# Mutating a minibinder against a putative Rothia glycoside hydrolase

Target, a putative glycoside hydrolase from Rothia (possibly a single domain): TDENFLYGLAGFWVFGGGAFTGISATHHDAYDEIPHAPELSYDLGDPVGGIIAQKTAQTRAFTRGWAALNTGSKDVTVTVPSHLVDAANRPVPSSFTLRAHQGVVYRRKT

Starting minibinder, 72 residues: QRYADKKYIELLYNSLVEMMTSKADEIDEKYEGDNEKRFEAREKLYYYFFYLSKDGLVISIDGIELIIKVKQ

The site centres on a helical stretch of the target, where aromatic Phe5, Tyr7, Phe12 and Phe15 surround Gly8 and Gly11. The binder's first helix lies against target Tyr7 and Phe15, while its fifth strand runs alongside target Gly22 and reaches the loop containing target Pro35. All structures and binding effects described here are computed, not measured.

Each round mutates the working design, the best sequence so far.

## Round 1: Glu65Val + Leu66Tyr + Ile68Val

When these mutations enter the binder, predicted affinity falls. Originally, binder Leu66 and Ile68 both rest against target Phe12, and binder Glu65 pairs its backbone with target Gly22. The variant cannot be placed reliably, so crowding by the larger tyrosine is only one possible cause. The starting sequence stays.

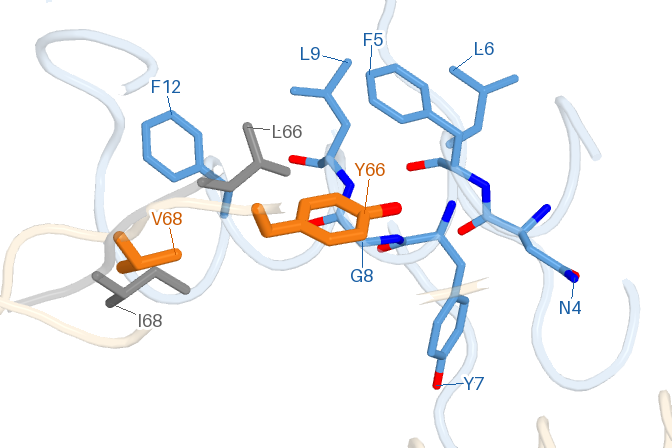
Leu66Tyr and Ile68Val are overlaid on the earlier pose near target Leu9 and Phe12, with old side chains gray, new ones orange and target residues blue. Dashes in these pictures mark polar contacts in a single prediction; the text follows the consensus of the predictions, so the two can differ.

## Round 2: Asp62Asn

Asp62Asn counts as an upgrade to predicted binding. This binder loop residue keeps its contact with target Pro35 and adds a hydrogen bond to the backbone of target Glu33. The amide probably helps because it can donate a hydrogen bond, which a carboxylate cannot. Asn62 joins the working design.

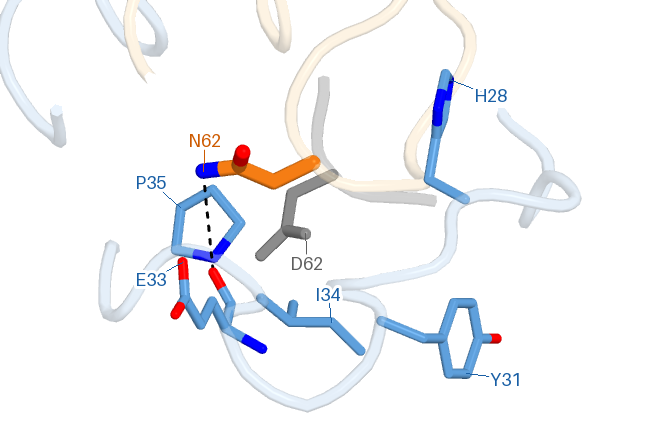
Asp62Asn is shown with target Glu33, Ile34 and Pro35.

## Round 3: Leu12Phe

The modeled complex suggests that Leu12Phe tightens binding greatly. In the binder's first helix, leucine touches target Gly11 and Phe15; phenylalanine keeps these and also reaches Tyr7, Gly8 and Leu69. Glycines have no side chain, so they likely leave a hollow that a broad ring fills well. The mutation is carried forward, although binder Leu11 and Ser15 lose interactions with target Thr71.

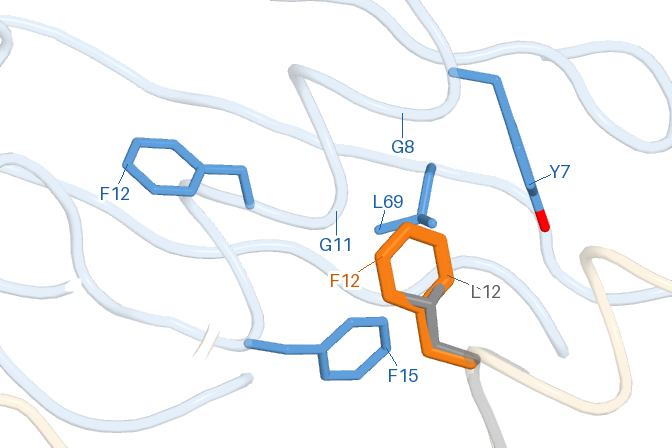
Leu12Phe is shown among target Tyr7, Gly8, Gly11, Phe15 and Leu69.

## Round 4: Leu16Asp + Asn62Asp + Ile68Ala

In this variant, predicted recognition of the target is far poorer, and no dependable pose emerges. The mutations put a charge where binder Leu16 meets target Tyr7, undo the Asn62 substitution, and shorten binder Ile68 beside target Phe12 and Gly16. Any could contribute, and none is kept.

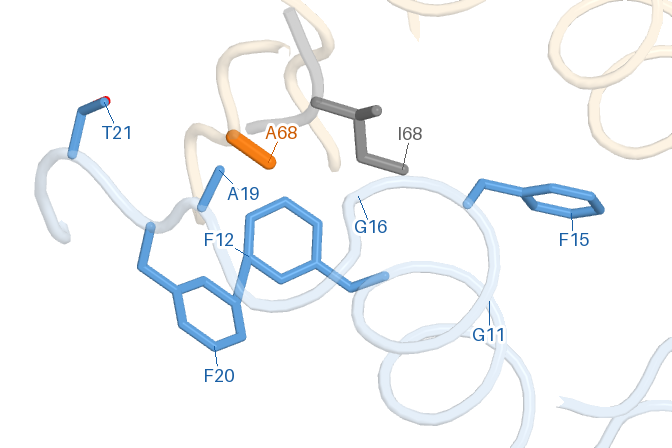
Ile68Ala is shown near target Phe12, Phe15 and Gly16.

## Round 5: Ile64Lys

With Ile64Lys in the binder, predicted affinity drops sharply. The isoleucine, on the fifth strand, sits among target Phe5, Ala25, Pro35 and Leu40. Lysine instead touches target Ala30 and Ile34, and binder Phe12 and Ser15 lose interactions with target Tyr7. A charged side chain appears unsuited to this nonpolar patch, and Ile64 stays.

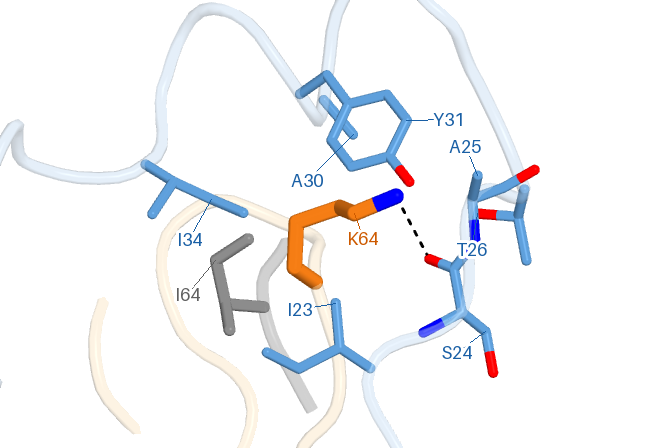
Ile64Lys is shown with target Ala25, Ala30 and Ile34.

## Round 6: Phe12Leu + Glu65Leu + Leu66Phe

This set amounts to a severe downgrade in predicted binding and is discarded. It removes the binder's Phe12 ring and enlarges binder residue 66, which lies against target Gly8, Leu9, Phe12 and Ile23. Round 3 makes the lost ring a likely contributor, but without a trustworthy pose the strand mutations cannot be judged.

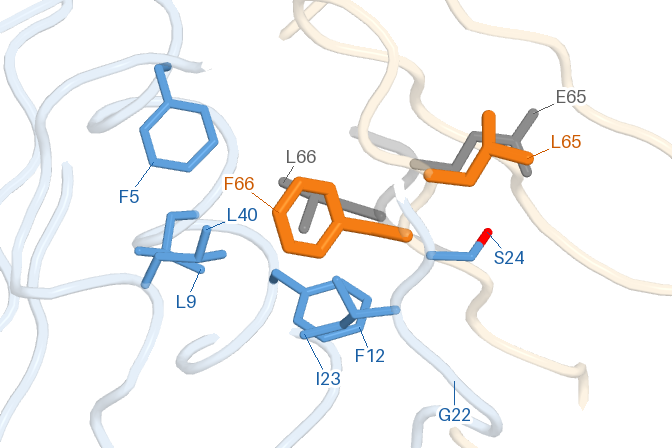
Leu66Phe and Glu65Leu are shown near target Leu9, Phe12, Ile23 and Ser24.

## Round 7: Tyr47Lys + Gly63Gln + Ile64Met

Modeling suggests that these mutations loosen binding greatly. Binder Tyr47 contacts target Ala30 and Tyr31, whereas lysine finds no lasting partner. Binder Gln63 lacks the glycine's backbone hydrogen bond to target Thr26, and binder Met64 retains only target Leu40 from the isoleucine's patch. The cost may be shared among them; the working design is unchanged.

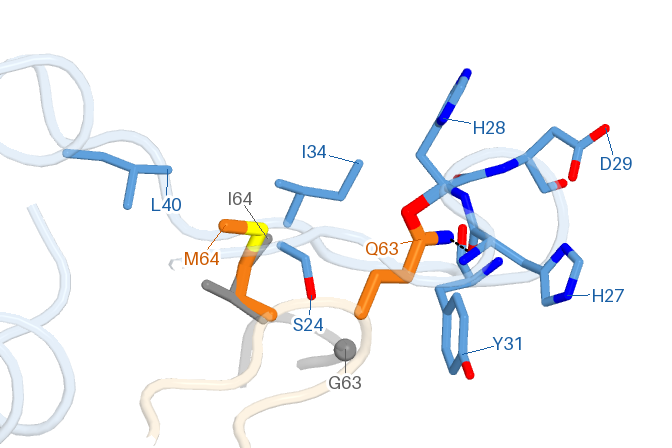
Ile64Met and Gly63Gln are shown with target His27, Asp29, Ile34 and Leu40.

## Round 8: Leu45Gly + Glu65Thr + Leu66Ile

This variant is predicted to recognize the target better, and it becomes the working design. Local contacts do not explain why: binder Thr65 loses backbone pairing with target Ser24, and binder Ile66 keeps only target Phe12 and Ile23.

Elsewhere, binder Glu43 and Tyr46 gain contact with target Thr1, and binder Lys23 trades a salt bridge with target Glu3 for a hydrogen bond to Asn4. A flexible glycine in the binder loop may let its neighbours settle against the start of the target chain, but no mutation is tested alone.

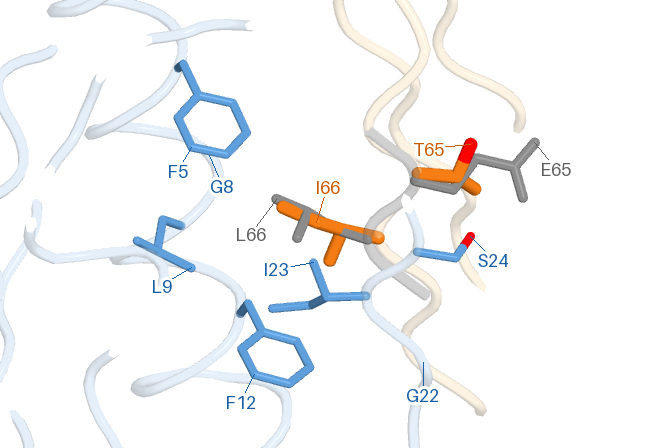
Leu66Ile and Glu65Thr are shown beside target Phe12, Gly22, Ile23 and Ser24.

## Round 9: Tyr8Asp + Ile64Lys + Thr65Pro

Introducing these mutations lowers predicted affinity steeply and leaves the pose uncertain. The binder loses the Tyr8 ring that meets target Phe15 and Ile51, and receives the lysine disfavored in round 5. Proline, which lacks a backbone NH, may also disturb the fifth strand. All are dropped.

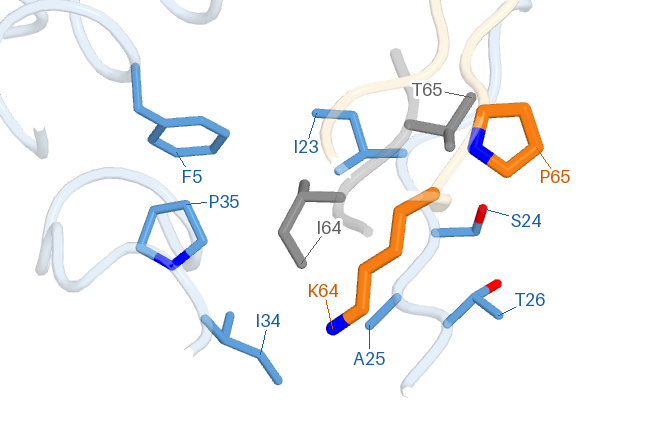
Ile64Lys and Thr65Pro are overlaid on the earlier pose near target Phe5, Ser24, Ile34 and Pro35.

## Round 10: Met19Tyr

Met19Tyr is a major downgrade to modeled binding. Like methionine at this binder helix position, tyrosine touches target Asn4, Tyr7 and His101, and it adds a hydrogen bond to Asn4. However, the pose shifts, and binder Phe12, Lys23 and Glu43 lose interactions with target Tyr7, Asn4 and Thr1, respectively. The rigid ring seems to fit only by displacing the binder, and Met19 remains.

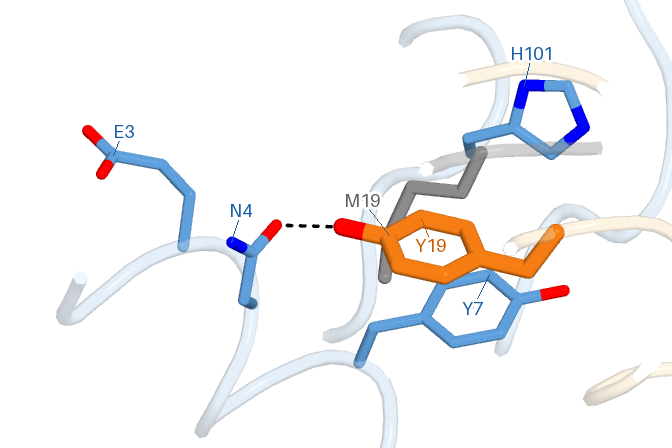
Met19Tyr is shown with target Glu3, Asn4, Tyr7 and His101.

## Round 11: Lys30Tyr

The modeled complex suggests that Lys30Tyr leaves binding about the same. On the binder's first strand, neither side chain engages the target consistently, which likely explains the indifference. The working design keeps Lys30.

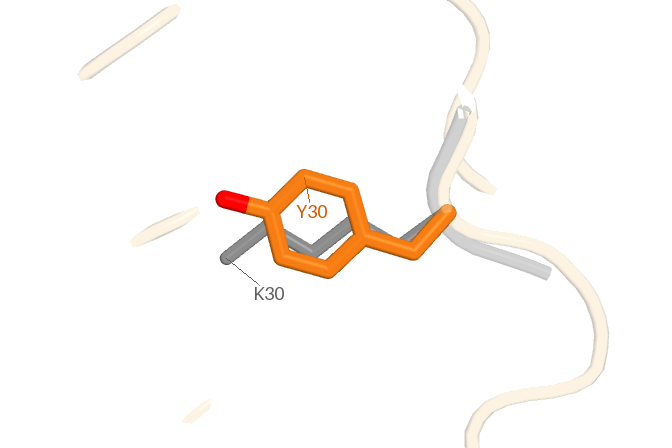
Lys30Tyr is shown with no target residue close enough to draw.

## Round 12: Glu43Val + Tyr46Arg + Ile68Glu

Computed recognition is much poorer in this variant, which is set aside. Binder Val43 loses the hydrogen bond to target Thr1. Binder Arg46 forms a salt bridge with target Asp2 but gives up the tyrosine's packing against Thr1, Glu33 and Pro35. Binder Glu68 bonds to the backbone of target Phe12, yet brings charge beside a nonpolar ring. The new polar contacts apparently fail to offset these costs.

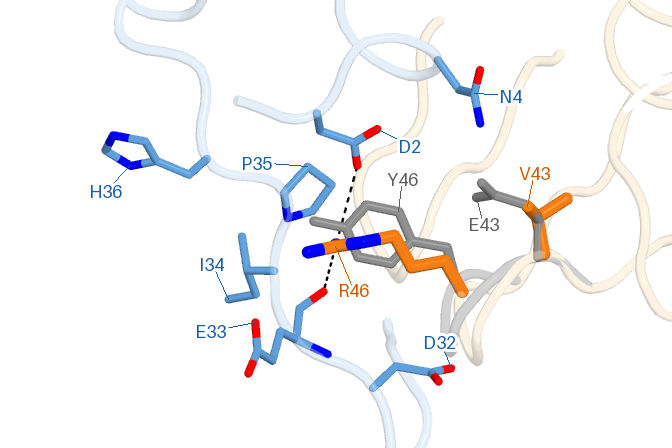
Tyr46Arg and Glu43Val are shown near target Asp2, Asn4, Glu33 and Pro35.

## Round 13: Glu18Gly + Gly63Met + Ile67Leu

When the binder takes these mutations, expected affinity falls heavily, and its placement is unresolved. Glycine removes the binder Glu18 side chain from target His101 and may destabilize the helix. Binder Met63 may crowd a loop that passes close to target Thr26 and Tyr31, while binder Ile67 only grazes the target beforehand. Nothing is carried forward.

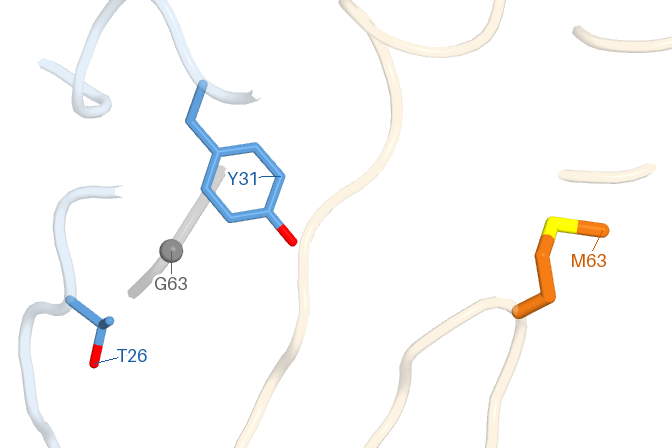
Gly63Met is overlaid on the earlier pose beside target Thr26 and Tyr31.

## Round 14: Tyr47Met

Tyr47Met represents a large downgrade in predicted binding. The tyrosine, on the binder's third strand, leans against target Tyr31, whereas methionine holds no stable contact. Binder Glu43 and Tyr48 also lose hydrogen bonds to target Thr1. As with lysine in round 7, a flexible chain seems unable to replace the aromatic contact. Tyr47 is retained.

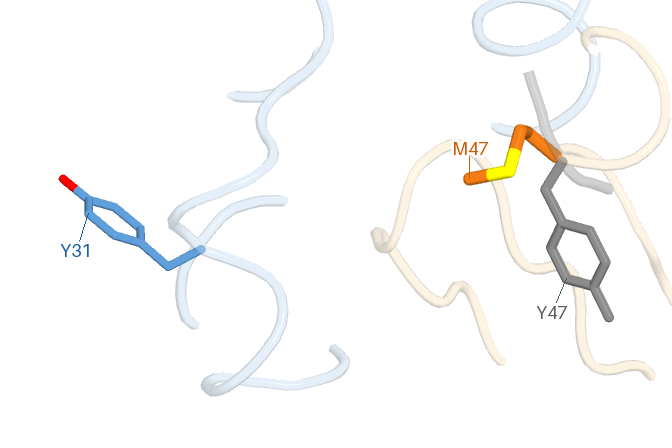
Tyr47Met is shown beside target Tyr31.

## Round 15: Ile61Leu + Asn62Asp + Ile67Leu

Modeling indicates that these mutations leave binding essentially unchanged. Binder Leu61 adds target Gly8 to its Phe5 contact, binder Asp62 bonds to the backbone of target Thr1 in place of Glu33, and binder Leu67 pairs with target Thr21 and Gly22. Meanwhile, binder Phe12 loses target Tyr7 and Leu69. Gains and losses plausibly cancel, and the working design stands.

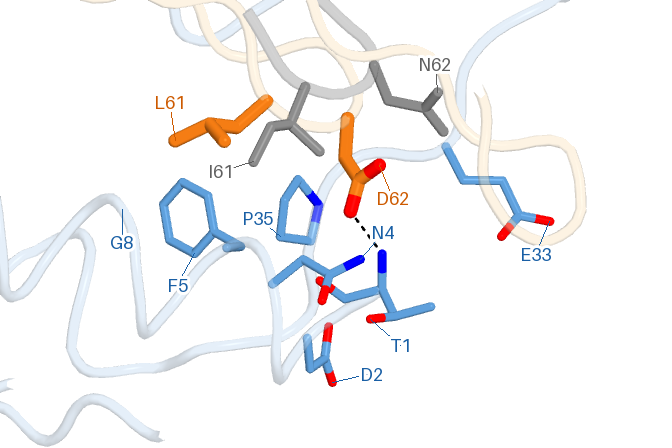
Asn62Asp and Ile61Leu are shown with target Thr1, Phe5, Gly8, Glu33 and Pro35.

## Round 16: Met19Val + Met20Asn + Lys69His

In this variant, modeled recognition is far weaker. Binder Val19 still touches target His101 but no longer reaches Asn4 or Tyr7. Binder positions 20 and 69 have little or no target contact before or after. Lost reach at position 19 is therefore a plausible cause, though it is not isolated. The variant is not adopted.

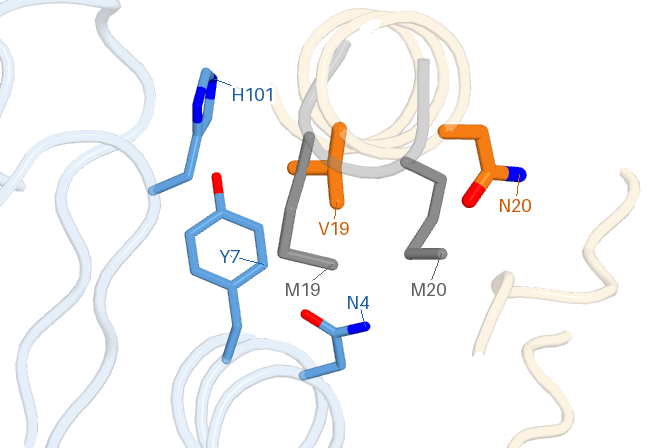
Met19Val and Met20Asn are shown near target Asn4, Tyr7 and His101.

## The resulting design

The best design comes from round 8 and carries Leu12Phe + Leu45Gly + Asp62Asn + Glu65Thr + Leu66Ile. It is predicted to bind far better than the start, with a confidently modeled interface.

Its sequence is: QRYADKKYIELFYNSLVEMMTSKADEIDEKYEGDNEKRFEAREKGYYYFFYLSKDGLVISINGITIIIKVKQ

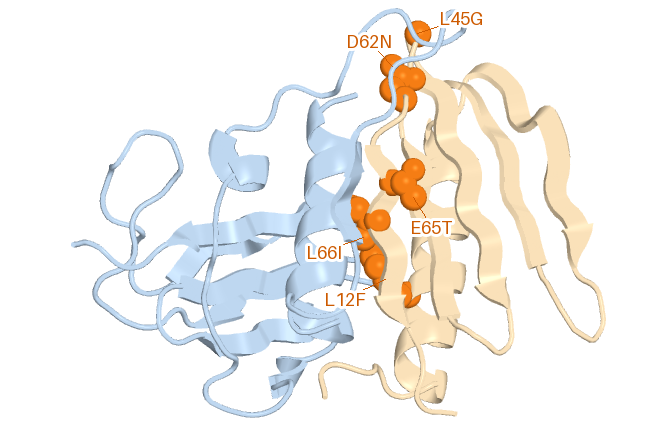
The whole final complex is shown with the target pale blue, the binder pale orange and side chains that differ from the start as orange spheres.

## What this target wants from a binder

The predictions favor nonpolar coverage of the target's aromatic, glycine-rich helical surface. The clearest gain is phenylalanine at binder position 12, over target Gly8 and Gly11. Binder Tyr8, Leu16 and Met19 extend that coverage, and position 19 appears to prefer a long, flexible side chain.

On the binder's strands, the predictions favor aromatic Tyr47 against target Tyr31 and aliphatic Ile64 against target Phe5 and Pro35. Binder Ile66 and Ile68 cover target Phe12, and binder Tyr46 meets target Thr1 and Asp2, though evidence for these comes only from combined mutations, as it does for binder Gly45 and Gly63. A hydrogen-bond donor at binder position 62 helps, but aspartate is tolerated alongside other changes.

The changes to avoid, by these predictions, are lysine at binder position 64, tyrosine at 19, and loss of the ring at 12 or 47. Acidic residues at 8, 16 or 68, aromatic residues at 66 and long side chains at 63 are also suspect, since each appears only in combinations predicted to bind more weakly.